# Side-chain swaps in a minibinder against ParA

The target is the bacterial chromosome partitioning protein ParA.

Target sequence: MARSEGPLVVCVINLKGGVGKSTIAALLARRAYSQRRKDVLAIDIDPQANLSQALMRTQYNTFLNNREPSIVEVFAGYRPPGQSRRGASGLGATDVAYTVLGDEQRSLQLIPSRFDFSDNLTQSVRPDPRVLARFLSAEFQQKDLILIDCAPTESVLTRAAYHASGLVLVPVKPEYFATIGFPLLRESLTDFSSQNRGHTIQVAGVVINNGFYHGGNNGGPEKTRALAEIRAEAARNGWHVFAREIPFSRGFPKMMRGDNSYSGNADMFYQFADEFFSRIGM

Starting binder sequence: MIDKYFKSKLADYEVKLIEGFEKFLLKNENGIPDNDEDILSEFISFLDIVSFSGDDVSDEQIEEFIEKVKNSEELLNLIVKIFKEAKK

Every complex described here is a computed model, and every binding outcome is a prediction rather than a measurement.

## Trial 1: S45V

Binder Ser45, in helix 3, only grazes the target's Leu27, Arg30 and Tyr270. Our model suggests that swapping it for valine hinders recognition of the target.

Val45 rests against ParA's Arg30 and Arg31, but binder Ser41 loses its hydrogen bond to that same Arg30. The branched side chain may crowd its neighbors. The starting binder remains the parent sequence, the best design so far and the basis for the next swap.

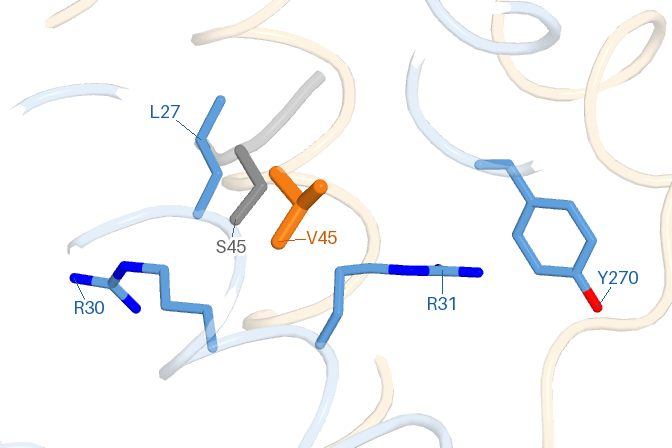
S45V, with the old side chain in gray, the new one in orange, and target Leu27, Arg30, Arg31 and Tyr270 in blue. Each close-up shows one of several predicted models, with close polar atoms joined by dashes; the description keeps to bonds found in a majority of the models.

## Trial 2: S45N

The same lightly engaged serine becomes asparagine, which is larger but still polar. Here S45N is predicted to lower binding.

Asn45 lies against target Leu27 and Arg30 and hydrogen-bonds to Tyr270. Elsewhere, salt bridges from binder Lys27 to target Asp267 and from binder Asp34 to target Arg106 disappear, although another forms. With both a polar and a nonpolar replacement faring worse, size is a plausible problem. Ser45 stays.

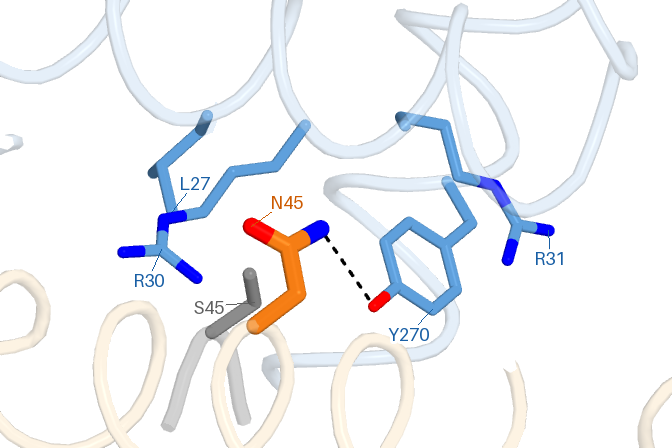
S45N beside target Leu27, Arg30, Arg31 and Tyr270.

## Trial 3: E63W

Tryptophan replaces binder Glu63, a helix 4 residue that forms a salt bridge with target Arg57. After E63W, the binder is expected to bind more loosely.

Trp63 leans on the arginine but cannot pair with its charge, and binder Ile44 loses contact with it. Aromatic packing seems a poor substitute for this salt bridge, and the swap is dropped.

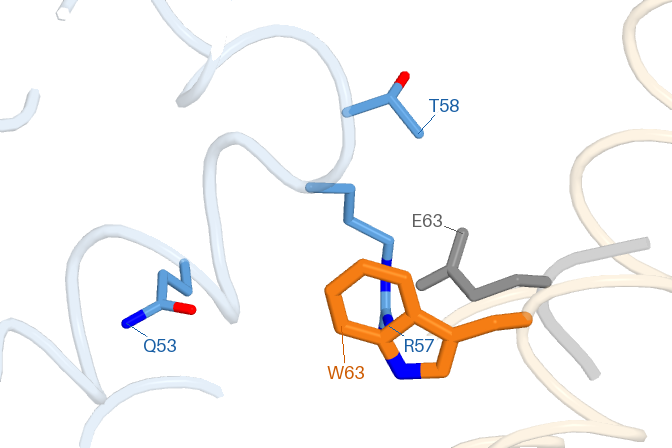
E63W near target Gln53, Arg57 and Thr58.

## Trial 4: N30I

Asn30, in a binder loop, makes glancing contact with target Arg31 and Gln35. Our model suggests that isoleucine at this position impairs recognition.

Ile30 merely brushes ParA's Arg31, and the backbone hydrogen bond from binder Ile32 to target Arg37 is lost. A hydrophobic side chain probably gains little in these polar surroundings and may unsettle the loop. The parent sequence keeps Asn30.

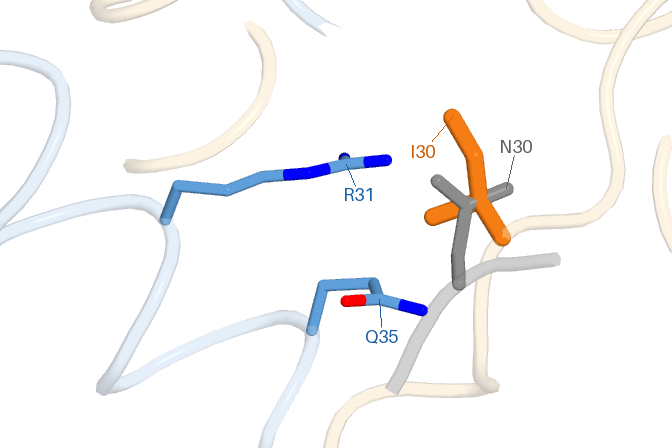
N30I with target Arg31 and Gln35.

## Trial 5: G54L

Binder Gly54, in the loop after helix 3, scarcely meets target Ser249 and Arg257. Here a swap to leucine lowers predicted binding.

Leu54 reaches target Tyr262, while binder Lys23 and Phe24 lose their packing against target Ser263. Glycine permits backbone shapes that leucine disfavors, so the new contact may come at the cost of a shifted fit. Gly54 is retained.

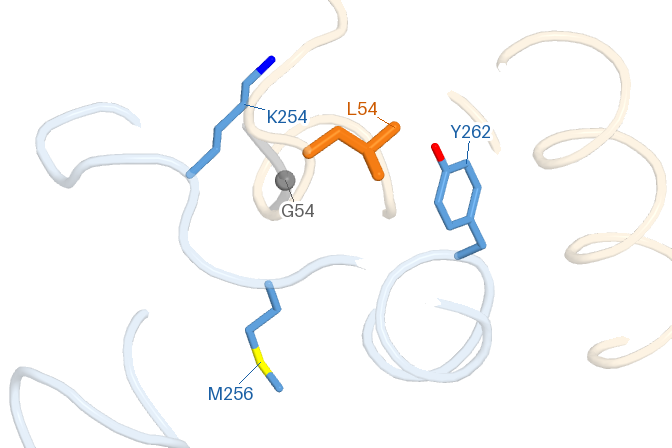
G54L, with the old binder laid onto the new pose, near target Lys254, Met256 and Tyr262.

## Trial 6: E42P

Glu42, in binder helix 3, forms a salt bridge with target Arg31 and both touches and hydrogen-bonds to target Ser34. After a swap to proline, the binder is expected to bind far more loosely.

The variant cannot be placed reliably on ParA, so its contacts are unknown. Proline removes the negative charge and lacks the backbone amide hydrogen that a helix needs, and either change could contribute. The swap is discarded.

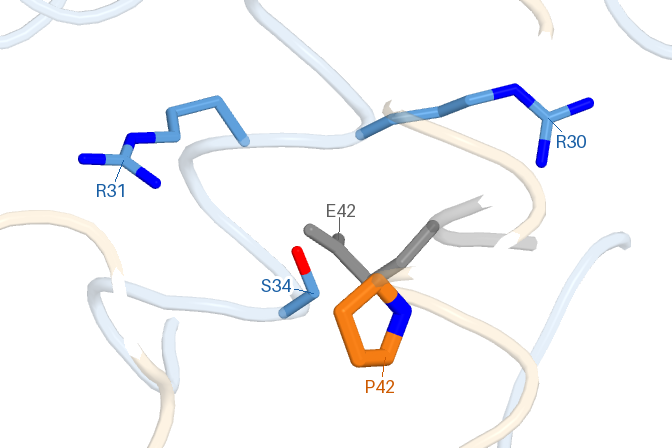
E42P with target Arg30, Arg31 and Ser34.

## Trial 7: I49A

Binder Ile49, in helix 3, nestles among target Leu27, Asn265, Ala266, Phe269 and Tyr270. Our model suggests that swapping it for alanine greatly hinders recognition.

Of those target residues, Ala49 reaches only Ala266. A methyl group probably leaves this largely hydrophobic pocket underfilled, and new contacts from binder Ser45 and Asp48 do not make up the loss. Ile49 stays.

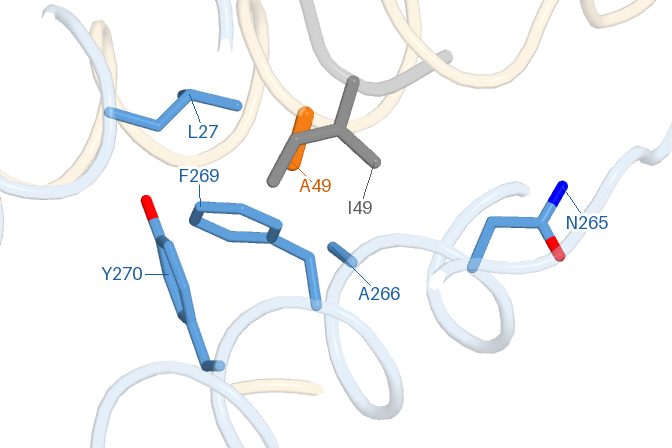
I49A among target Leu27, Asn265, Ala266, Phe269 and Tyr270.

## Trial 8: I32E

Ile32, in the binder loop before helix 3, hydrogen-bonds through its backbone to target Arg37. Here a swap to glutamate is predicted to raise binding.

Glu32 keeps that bond and adds no contact, so the contacts do not explain the gain. A negative charge may suit the nearby arginine, or simply be more comfortable in a loop facing water. I32E joins the parent sequence.

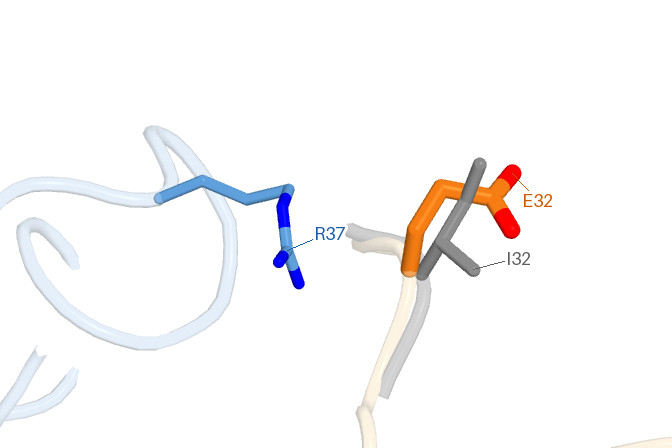
I32E beside target Arg37.

## Trial 9: S41T

Binder Ser41, in helix 3, hydrogen-bonds to target Arg30 and sits against Leu101. After a swap to threonine, the modeled binder likely binds more loosely.

Thr41 touches both target residues but loses the hydrogen bond, and the arginine bonds to binder Ser45 instead. The added methyl group may turn the hydroxyl away from its partner. The parent sequence keeps Ser41.

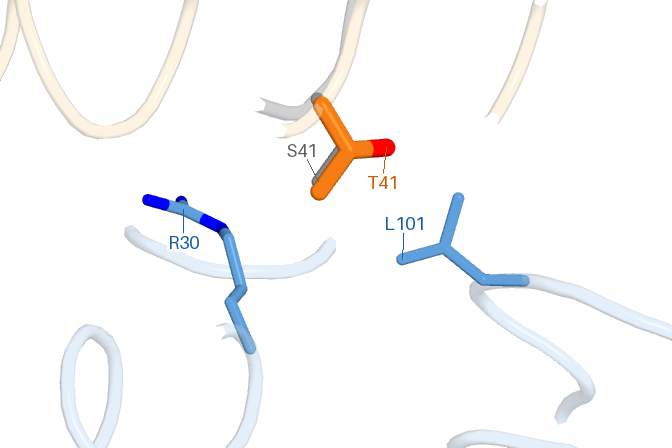
S41T with target Arg30 and Leu101.

## Trial 10: S53E

In the parent sequence, Ser53 ends helix 3 and touches target Asn265. It hydrogen-bonds to the backbone of target Pro247 and, through its own backbone, to target Ser249. Our model suggests that glutamate here severely hinders recognition.

Glu53 loses these contacts and only skims target Arg250, while binder Phe52 stops packing against target Phe248 and Arg250. The site appears to need a short polar side chain, even with an arginine nearby. The swap is rejected.

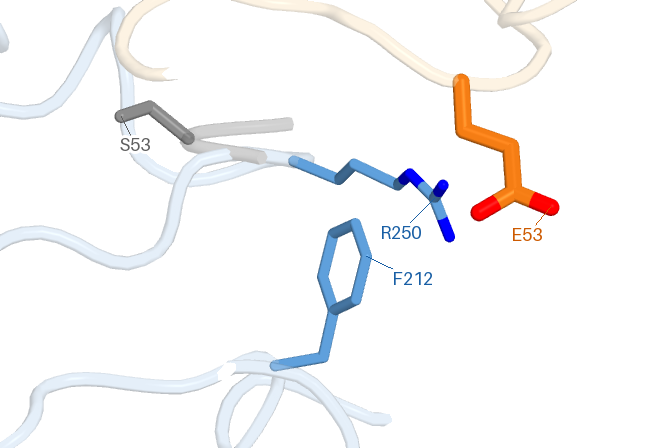
S53E, with the old binder laid onto the new pose, near target Phe212 and Arg250.

## Trial 11: V57A

Val57, in the binder loop before helix 4, has only faint contact with target Tyr262. Here a swap to alanine sharply lowers predicted binding.

Ala57 meets the tyrosine just as faintly, so direct contact cannot account for the drop. However, binder Phe52 loses its packing against target Arg250, and binder Ser53 loses its backbone bond to target Ser249. Valine may brace this segment from within the binder, and it is retained.

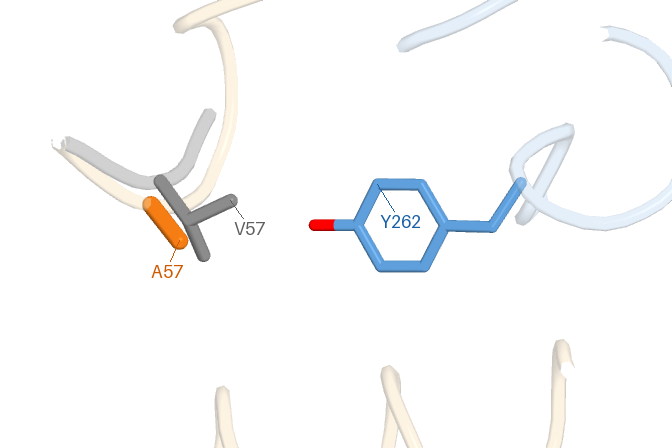
V57A next to target Tyr262.

## Trial 12: F52E

Binder Phe52, in helix 3, lies against target Thr23, Phe248 and Arg250 and forms backbone-to-backbone hydrogen bonds with Ser249 and Arg250. After a swap to glutamate, the binder is expected to bind tighter.

Glu52 preserves the backbone bonds and the packing against ParA's Thr23 and Phe248. It adds a hydrogen bond to that threonine and a salt bridge with target Arg250, while binder Asp55 regains a salt bridge with target Arg257. Glutamate probably succeeds by occupying the site while also satisfying its polar groups. F52E joins I32E in the parent sequence.

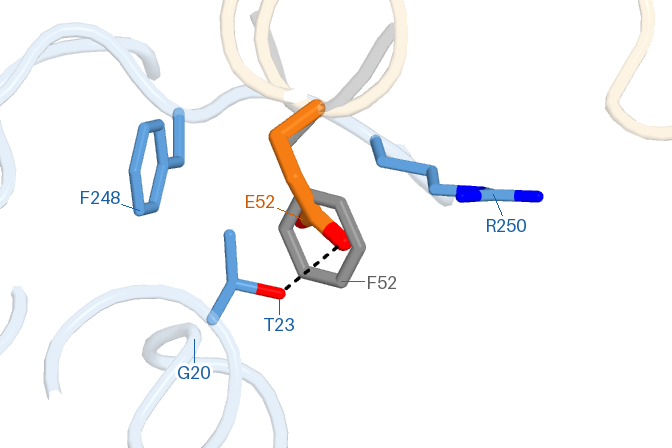
F52E among target Gly20, Thr23, Phe248 and Arg250.

## Trial 13: D59K

Asp59, in binder helix 4, also forms a salt bridge with target Arg250. Our model suggests that swapping it for lysine strongly hinders recognition.

Lys59 finds no stable partner on ParA, and binder Ser51 loses its hydrogen bond to the same arginine. Reversing the charge probably turns attraction into repulsion and disturbs this polar network. Asp59 stays.

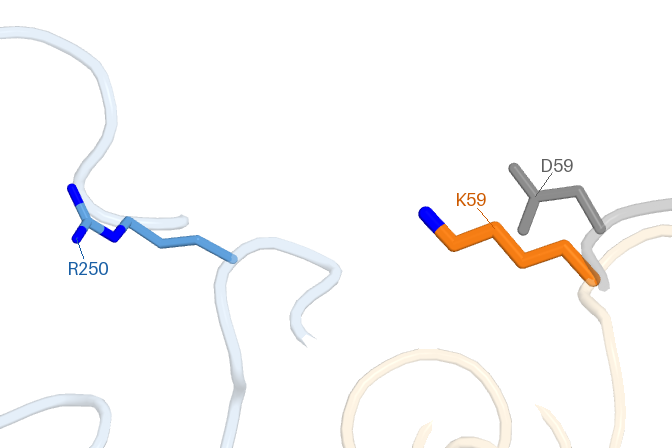
D59K near target Arg250.

## Trial 14: S45V with I32E and F52E in place

Valine again replaces binder Ser45, which still only grazes target Leu27, Arg30 and Tyr270. Here S45V is computed to lower binding.

Val45 presses against target Leu27, Arg30 and Arg31, but hydrogen bonds from the backbone of binder Glu29 to target Arg31 and from binder Glu42 to target Ser34 are lost. As in the earlier trials at this position, added bulk seems to buy local packing at the expense of other contacts. The swap is not kept.

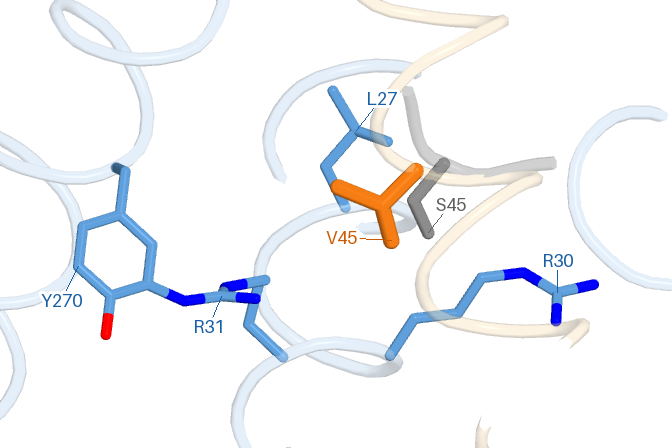
S45V in the updated parent sequence, with target Leu27, Arg30, Arg31 and Tyr270.

## Trial 15: D55K

Binder Asp55, in the loop after helix 3, rests against target Arg257 and forms a salt bridge with it. After a swap to lysine, the binder is predicted to bind much more loosely.

No dependable bound arrangement emerges, so new contacts cannot be assigned. Repulsion between the lysine and the arginine is a reasonable explanation. The parent sequence keeps Asp55.

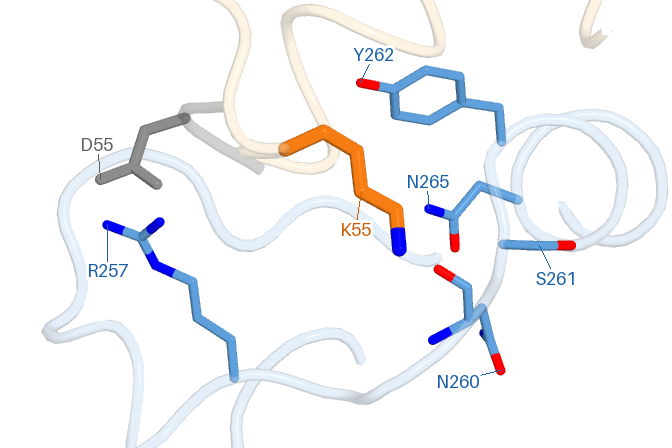
D55K, with the variant laid onto the earlier design's pose, near target Arg257, Asn260, Ser261, Tyr262 and Asn265.

## The resulting design

The best design overall carries I32E and F52E. It is predicted to bind far better than the starting binder, and its interface is modeled with confidence.

Final binder sequence: MIDKYFKSKLADYEVKLIEGFEKFLLKNENGEPDNDEDILSEFISFLDIVSESGDDVSDEQIEEFIEKVKNSEELLNLIVKIFKEAKK

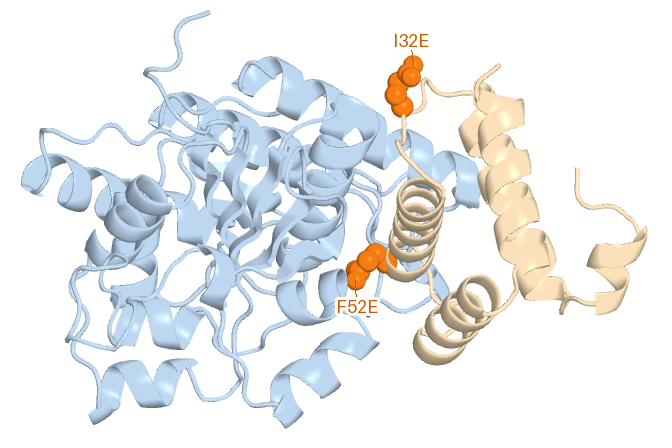
The whole final complex, with ParA in pale blue, the binder in pale orange and the side chains changed by I32E and F52E as orange spheres.

## What ParA wants from a binder

The predictions favor acidic side chains facing ParA's arginines. Binder Glu52 and Asp59 pair with target Arg250, while binder Glu42, Asp55 and Glu63 pair with target Arg31, Arg257 and Arg57, respectively. Glutamate is also preferred over isoleucine at binder position 32, for less certain reasons.

Helix 3 carries much of the modeled interface. Its position 49 favors a substantial hydrophobic side chain, such as isoleucine, for the pocket lined by target Leu27, Phe269 and Tyr270. Serine is preferred over every replacement tried at binder positions 41, 45 and 53. The binder's loops fare better with Asn30, Gly54 and Val57, although these hardly touch the target.

The predictions argue against lysine opposite the arginines, proline within helix 3, shrinking binder Ile49 or Val57, and enlarging the small residues merely to add contacts. Even negative charge is favored only where it fits: glutamate improves predicted binding at binder position 52 and greatly weakens it at position 53.